A minibinder for a Hyphomicrobiales L,D-transpeptidase

The target was an L,D-transpeptidase from Hyphomicrobiales: MTQVTIEIILPSDRRHYGTLALIEDTGALLAGPFIAYGKADNAKAASEGNRIRDPLLEWGDTPNGEYAVSSIVKTGDETDYPARSYGPEAALTIDPVSGPALTAKENGRNGIYIHSGQCREDGSLRPTFGCVRLSNEDMSAVLHALRSVSGVQDSCAIPTASLFVRVRPPEEEAVL

The starting minibinder was: MEMKIYYDVMVEKDPKGEEVLVVDFDVFYDGEYYSDKVILPKDSNLLEILIEILKKLKKLIER

Predicted complex (target, then binder):
């Protein structure tokens, strides 16, 4: 089965938007780039003792690193994942595999998703409690592309074993 | 009862090329979390920023 990488490029200053794209192992672009947001809510982070939104700790910004997709869960107003916060269709649960994300998991961080939710009135994305957020329209396009390459009709039936996630800074910020 | 207001102020250009303040805010109020933004004139001071945040917050709560 073709492997798909969800490549998420987030500025180190998470107050700014980044991008999310679906890329096949051949290098072909399946979908995107879409605007993506990885900033944690300051009020929630502060209330939990993570005032600086340290991505290595719970309630911080989304950590850089590599993740597997562990499950795809149904969202919507009749689920435990209300549409306003998680979008009307589904969310991807992502599990750290390497890099700062794995360090964060070892520190006890969990519950990182890729999901959507209601935008602000001007169409801008709202922060989460540490997840990667897309607009509802862009998340629908992501799920559609994944259904198409998987040959399934239900987003929650998408096989996750061939789905990989990478969160990294833009190349102009990378230092080696 | 407590209210905690966090905000970031950025200078951006509006469609006419004029500089404006874009103020992103995250608020904890009465057990709930609110997030939105307001746009203000470039020369706005802190009191004016807080007033606009609170006006927007009131609309969010009433929705």
């Amino acid at each position: 089965m073709t492997q798909v990488t969800i490549e998420i490029i987030l500025p180190s200053d998470r107050r700014h938007y980044g991008t999310l794209a679906l890329i096949e192992d051949t290098g072909a672009l399946l979908a995107g780039p879409f605007i993506a947001y990885g900033k944690a809510d300051n009020a929630k982070a502060a209330s939990e003792g993570n005032r600086i939104r340290d991505p290595l700790l719970e309630w911080g910004d989304t950590p850089n690193g590599e993740y597997a997709v562990s499950s795809i869960v149904k969202t919507g107003d009749e689920t435990d994942y209300p549409a306003r916060s998680y979008g009307p269709e589904a969310a991807l649960t992502i599990d750290p595999v390497s890099g700062p994300a794995l360090t964060a998991k070892e520190n006890g961080r969990n519950g990182i998703y890729i999901h959507s939710g209601q935008c602000r009135e001007d169409g801008s994305l709202r922060p989460t409690f540490g997840c990667v957020r897309l607009s509802n329209e862009d998340m629908s396009a992501v799920l559609h592309a994944l259904r198409s390459v998987s040959g399934v009709q239900d987003s929650c039936a998408i096989p996750t074993a061939s789905l990989f996630v990478r969160v990294r800074p833009p190349e102009e910020e990378a230092v080696l | 009862m407590e209210m905690k207001i966090y905000y970031d102020v950025m200078v951006e250009k509006d469609p006419k090329g004029e500089e404006v303040l874009v103020v992103d805010f995250d608020v904890f109020y009465d057990g709930e979390y609110y997030s939105d933004k307001v746009i203000l004139p470039k020369d706005s001071n802190l009191l004016e920023i807080l007033i606009e945040i609170l006006k927007k917050l009131k609309k969010l709560i009433e929705r």

Nothing was measured in the lab; every structure and outcome here was a computer prediction.

The first mutant, binder tyrosine 34 to methionine with lysine 37 to glutamate, lost predicted affinity. Tyr34 had only grazed the target, whereas Lys37, beside it on the third strand, had formed a salt bridge with target Asp122. Putting an acid opposite that aspartate was a plausible cause, although the mutant could not be placed reliably.

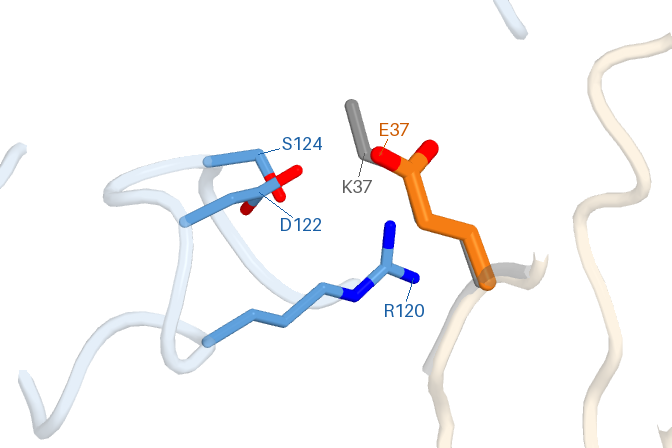
Lysine 37 to glutamate near target Arg120, Asp122 and Ser124, with the old side chain gray, the new one orange and target residues blue. Only one of the repeated predictions is pictured each time, with dashes for its possible hydrogen bonds; a bond that most other predictions lack is treated as absent in the text.

Swapping aspartate 26 to tyrosine and tyrosine 33 to glutamine was predicted to make a far worse binder. Asp26, on the second strand, had paired with target Lys39 and hydrogen-bonded to Asn42. Binder Tyr33, on the third, had lain against target Ala43, Lys44 and Phe129 and hydrogen-bonded to Ser47. No dependable complex emerged, perhaps because one site gained too much bulk while the other lost its ring.

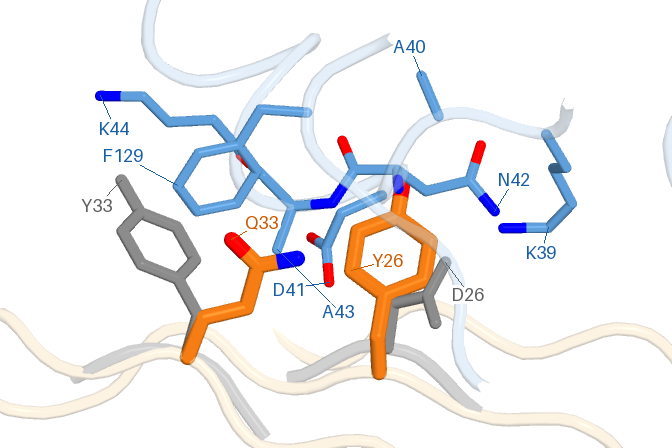
Aspartate 26 to tyrosine and tyrosine 33 to glutamine, with target Lys39 through Lys44 and Phe129.

Aspartate 26 to arginine with valine 27 to methionine was a large predicted impairment on this target. Val27 had scarcely reached target Ala43, so I suspected the charge reversal, which replaced the partner of target Lys39 with another positive residue. The modelled placement was too uncertain to check this.

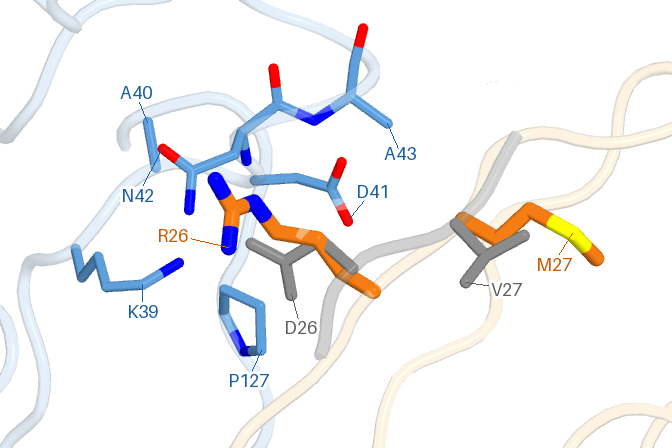
Aspartate 26 to arginine and valine 27 to methionine, with target Lys39 through Ala43 and Pro127.

Predicted binding was reduced after swapping aspartate 8 to glutamate and lysine 37 to phenylalanine. Asp8, on the first strand, had made a salt bridge with target Arg15. Glutamate kept the charge on a longer arm, while phenylalanine could not replace the lysine's bridge to target Asp122. The new contacts remained unresolved.

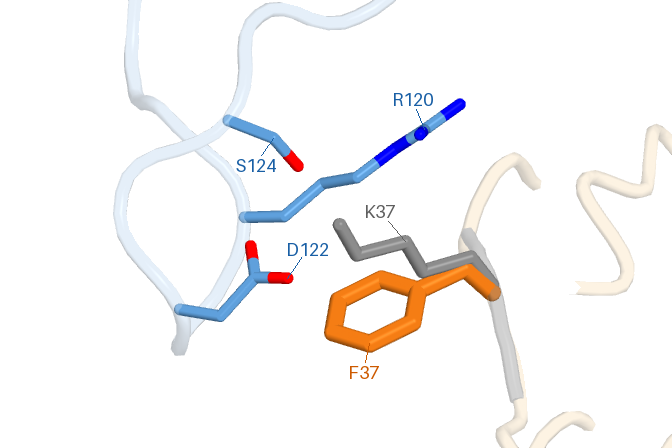
Lysine 37 to phenylalanine near target Arg120, Asp122 and Ser124.

For aspartate 26 to glutamate with tyrosine 33 to aspartate, the computed call was worse. There was no trustworthy arrangement to inspect, but the longer acid may have fitted poorly beside target Lys39 and Asn42, and a small carboxylate could hardly cover the surface that the tyrosine ring had.

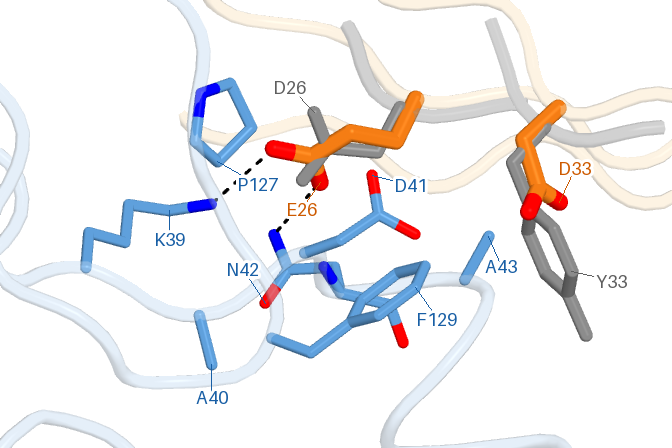
Aspartate 26 to glutamate and tyrosine 33 to aspartate, with target Lys39 through Ala43, Pro127 and Phe129.

The mutant combining phenylalanine 28 to tyrosine, tyrosine 33 to tryptophan and lysine 37 to leucine showed much poorer predicted binding. Phe28 had only brushed target Ala43. Tryptophan may have been too large for the tyrosine's place, and leucine gave up the charge facing target Asp122. With no settled geometry, these effects could not be separated.

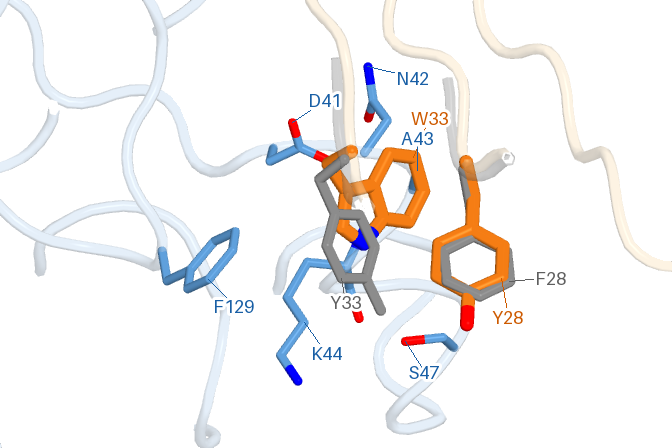
Tyrosine 33 to tryptophan and phenylalanine 28 to tyrosine near target Ala43, Lys44, Ser47 and Phe129.

The mutant with aspartate 26 to serine, serine 35 to aspartate and lysine 37 to arginine gained predicted affinity and became the working design. Ser26 gave up the bridge to target Lys39 but hydrogen-bonded to the backbone of Ala43, and no longer held a negative charge near target Asp41. On the third strand, Asp35 turned a hydrogen bond with target Arg120 into a salt bridge and rested against Arg126 and Pro127, though it too lay near Asp41.

Binder Arg37 traded the bridge to target Asp122 for contact with the like-charged Arg120. Elsewhere, binder Met10 picked up target His16, while binder Tyr33 and Asp36 lost their packing against target Phe129 and Arg120, respectively. Moving an acid toward the target's arginines may have outweighed these costs, but no swap was tested alone.

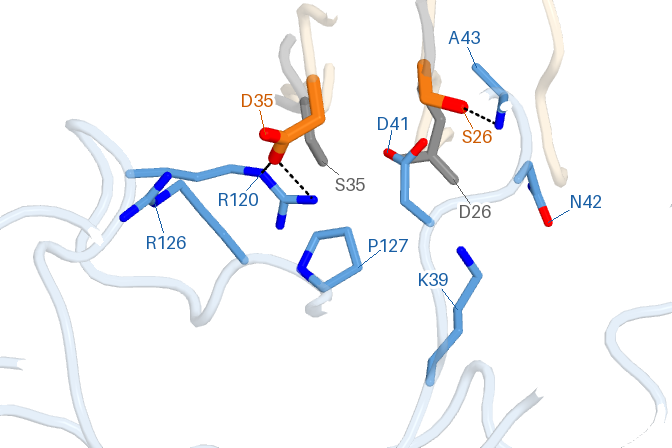
Aspartate 26 to serine and serine 35 to aspartate, with target Lys39, Asp41, Ala43, Arg120 and Arg126.

Methionine 10 to phenylalanine, glutamate 12 to arginine and aspartate 24 to serine together made a far worse binder in the prediction. On the first strand, Met10 had nestled against target Arg15 and His16. Binder Glu12 had just reached target His16, and Asp24, on the second strand, had skimmed target Arg15, Tyr37 and Arg120. The mutant found no convincing position; a more positive binder may have suited these basic surroundings badly.

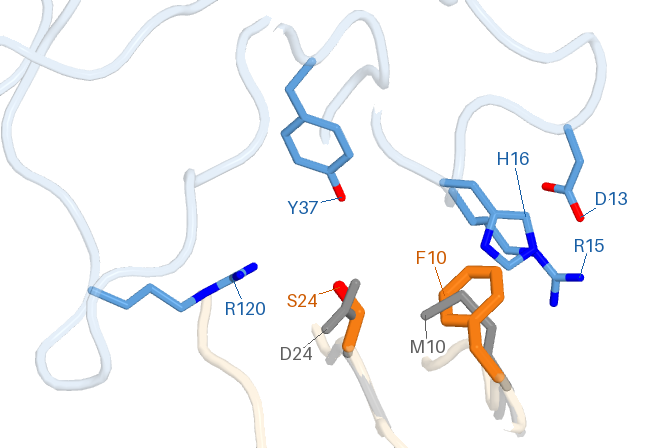
Methionine 10 to phenylalanine and aspartate 24 to serine near target Arg15, His16, Tyr37 and Arg120.

Tyrosine 6 to phenylalanine with tyrosine 33 to glutamate was a severe computed impairment. Tyr6, on the first strand, had covered target Asn42, Ala43 and Ala46. It lost only a hydroxyl, whereas position 33 lost its whole ring, making that swap the likelier culprit, though no reliable structure backed the inference.

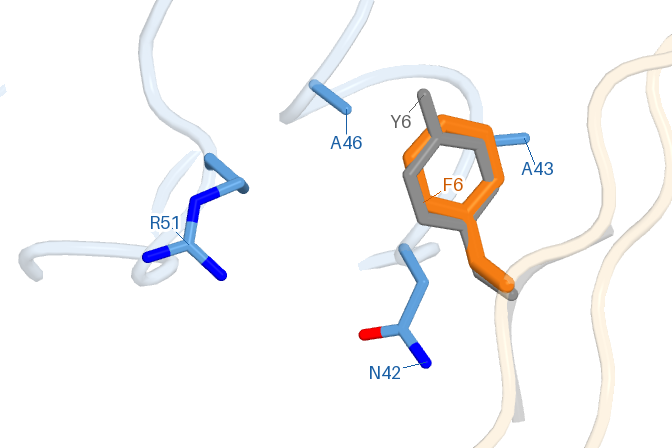
Tyrosine 6 to phenylalanine near target Asn42, Ala43, Ala46 and Arg51.

Predicted binding improved greatly after aspartate 36 to glutamate and leucine 50 to glutamate, and both entered the working design. Asp36, on the third strand, had bridged to target Arg120. The longer Glu36 lay along target Arg120 and Glu121, hydrogen-bonded to the Glu121 backbone and formed a salt bridge with Arg126. The extra reach apparently repaid the cost of approaching another acid.

Binder Asp8 also gained a bridge to target Lys39, and binder Asp35 a backbone hydrogen bond to target Arg126. Binder Asp24 now packed against target Arg120, while binder Arg37 ceased to. Position 50, in the binder's helix, made no lasting target contact before or after, so the contacts could not explain any part it played.

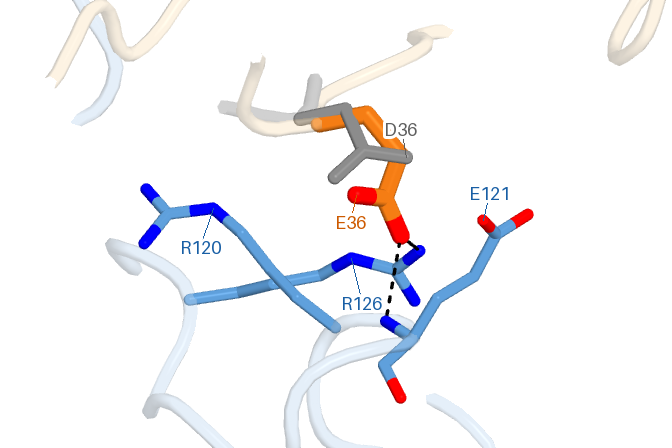
Aspartate 36 to glutamate, with target Arg120, Glu121 and Arg126.

The mutant with tyrosine 33 to tryptophan and aspartate 35 to serine lost much predicted affinity. Asp35 had by then been bridging both target Arg120 and Arg126, which a neutral serine could not do. Tryptophan may again have crowded target Ala43 and Lys44, but its placement was uncertain.

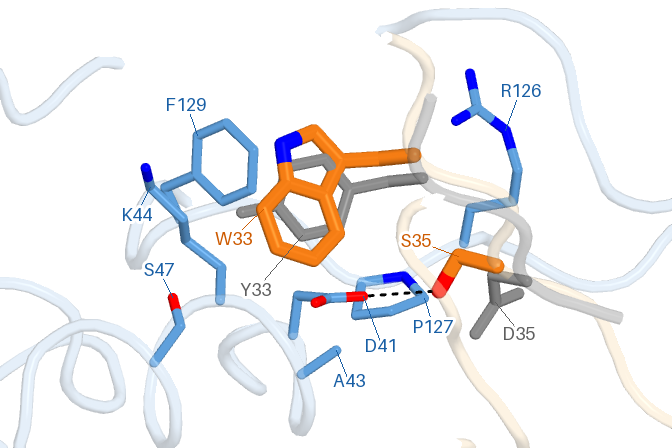
Tyrosine 33 to tryptophan and aspartate 35 to serine near target Ala43, Lys44, Arg126 and Pro127.

Swapping methionine 10 to serine and aspartate 24 to glutamine was expected to give a far worse binder. Ser10 still touched target Arg15 but no longer His16. Gln24 exchanged the salt bridge with target Arg120 for a hydrogen bond to Tyr37 and contact with Lys39. Binder Asp35 and Glu36 both lost their bridges to target Arg126. New contacts, including a bridge from binder Asp8 to target Arg53, apparently did not compensate.

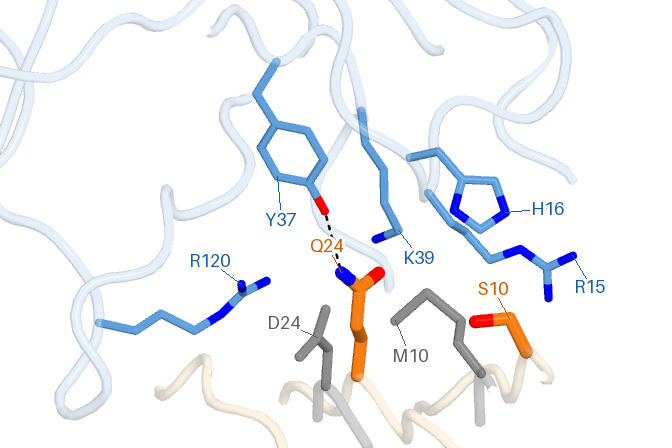
Aspartate 24 to glutamine and methionine 10 to serine, with target Arg15, His16, Tyr37, Lys39 and Arg120.

Aspartate 8 to glutamine, phenylalanine 28 to leucine and tyrosine 33 to leucine amounted to a large predicted impairment. Asp8 had touched target Arg15, paired with Lys39 and hydrogen-bonded to Asn42, while binder Phe28 had been peripheral. The complex was poorly defined, but glutamine lacked the charge for that pair, and leucine at 33 lacked the tyrosine's flat face.

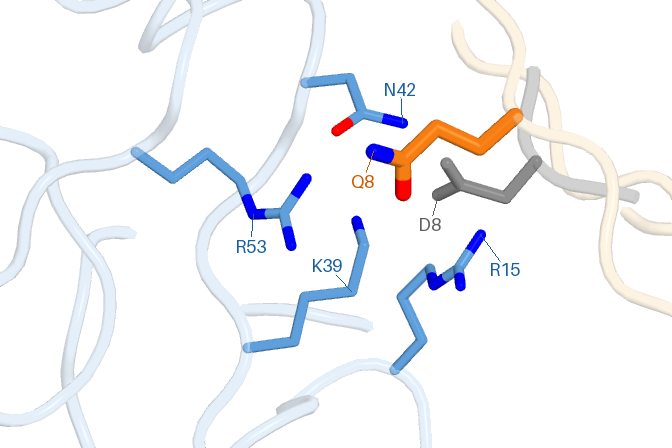
Aspartate 8 to glutamine near target Arg15, Lys39, Asn42 and Arg53.

Modelled binding fell sharply after tyrosine 6 to alanine, glutamate 12 to glycine and glutamate 36 to leucine. Ala6 kept contact with target Asn42 but not Ala43 or Ala46. Gly12 lost a hydrogen bond to target His16, and Leu36 merely grazed target Arg120, with none of the glutamate's polar contacts. Binder Ser26 and Tyr33 also let go of target Ala43, and binder Asp35 lost its bridge to target Arg120. Fresh contacts with target Arg53, Arg84 and Ser124 suggested that the binder had shifted.

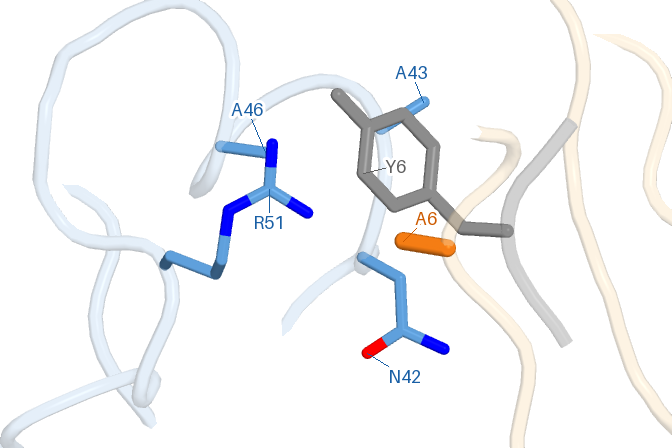
Tyrosine 6 to alanine near target Asn42, Ala43, Ala46 and Arg51.

For aspartate 8 to glutamine with arginine 37 to glutamate, the computed call was far worse. In the working design these residues had bridged to target Lys39 and Asp122, respectively. Neutralizing one and reversing the other probably cost both pairs, although the prediction offered no firm view of the result.

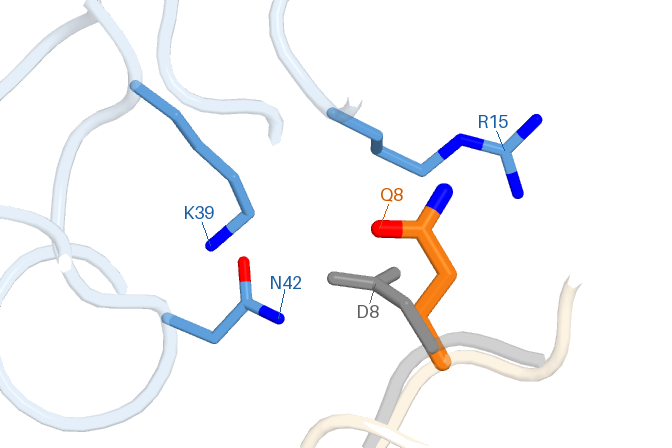
Aspartate 8 to glutamine near target Arg15, Lys39 and Asn42.

The mutant with valine 27 to alanine and phenylalanine 28 to lysine showed better predicted binding, and both swaps joined the working design. These second-strand positions only brushed target Ala43 before and after, with Lys28 adding a glancing touch on target Ser47. The contacts did not explain the gain.

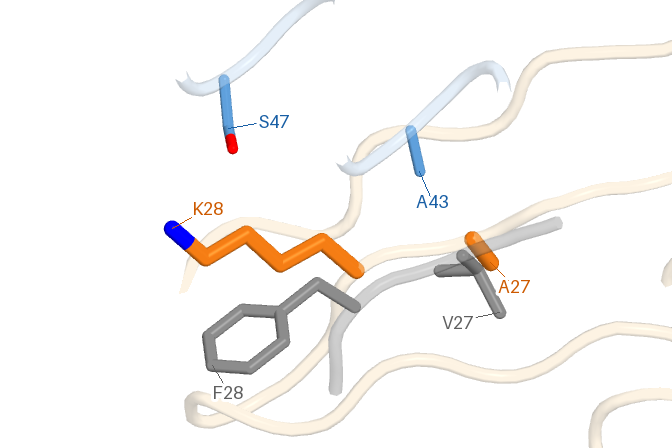
Phenylalanine 28 to lysine and valine 27 to alanine, with target Ala43 and Ser47.

The mutant with methionine 10 to glutamine and tyrosine 33 to glutamate lost a great deal of predicted affinity. Met10 had rested on target Arg15 and His16, and Tyr33 on target Ala43 and Lys44, with a hydrogen bond to Ser47. No clear binding mode emerged; the more polar replacements presumably served these packing sites poorly.

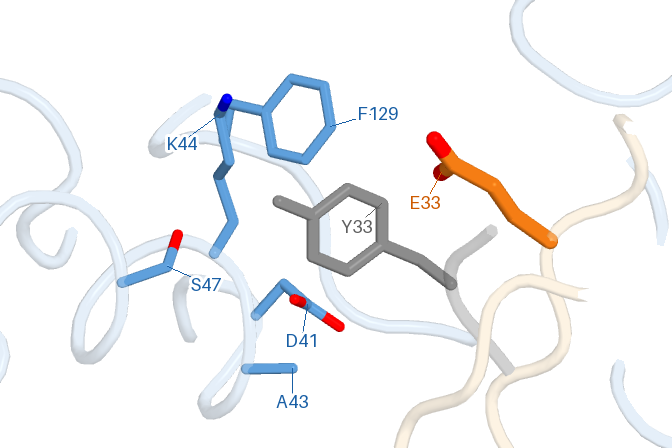
Tyrosine 33 to glutamate near target Asp41, Ala43, Lys44, Ser47 and Phe129.

Aspartate 35 to leucine with arginine 37 to asparagine was predicted to make a far worse binder. The swaps removed the charges that had paired with target Arg120, Arg126 and Asp122. Losing those bridges was the natural explanation, though the mutant's own contacts could not be established.

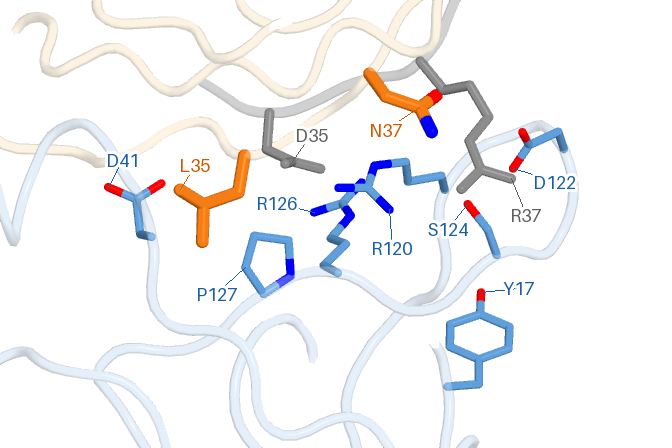
Aspartate 35 to leucine and arginine 37 to asparagine near target Arg120, Asp122, Arg126 and Pro127.

The best design carried aspartate 26 to serine, valine 27 to alanine, phenylalanine 28 to lysine, serine 35 to aspartate, aspartate 36 to glutamate, lysine 37 to arginine and leucine 50 to glutamate. It was predicted to bind far better than the start, with a confidently modelled interface.

Its sequence was: MEMKIYYDVMVEKDPKGEEVLVVDFSAKYDGEYYDERVILPKDSNLLEIEIEILKKLKKLIER

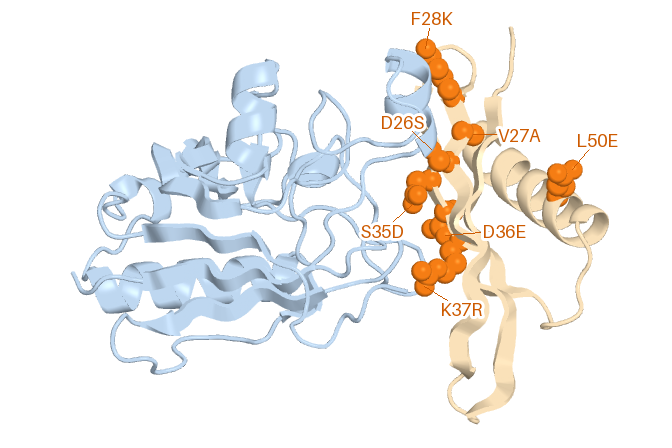
The whole final complex, with the target pale blue, the binder pale orange and side chains that differ from the start as orange spheres.

The predictions favored a binder whose strands presented acids to the target's basic residues. Binder Asp24, Asp35 and Glu36 gathered around target Arg120 and Arg126, with glutamate's length apparently useful at 36, and binder Asp8 paired with target Lys39. Positive residues answered the target's acids: binder Arg37 met target Asp122, and Lys56, on the binder's helix, met target Glu121.

The favored packing came from binder Tyr6 and Tyr33 on the target helix around Ala43, with a small serine at binder position 26 hydrogen-bonding to that helix's backbone. Binder Met10 lay against target Arg15 and His16, beside a backbone hydrogen bond from binder Val9 to that arginine. Binder Ala27, Lys28 and Glu50 came with improved mutants but had no clear interface role.

The predictions argued against removing the binder's acids at 8, 24, 35 or 36, putting a neutral or acidic residue at 37, adding bulk at 26, or replacing Tyr6, Met10 or Tyr33. Every mutant that changed Tyr33 fared worse, even with tryptophan there. Because the swaps always came in groups, these preferences remained inferences about the individual positions.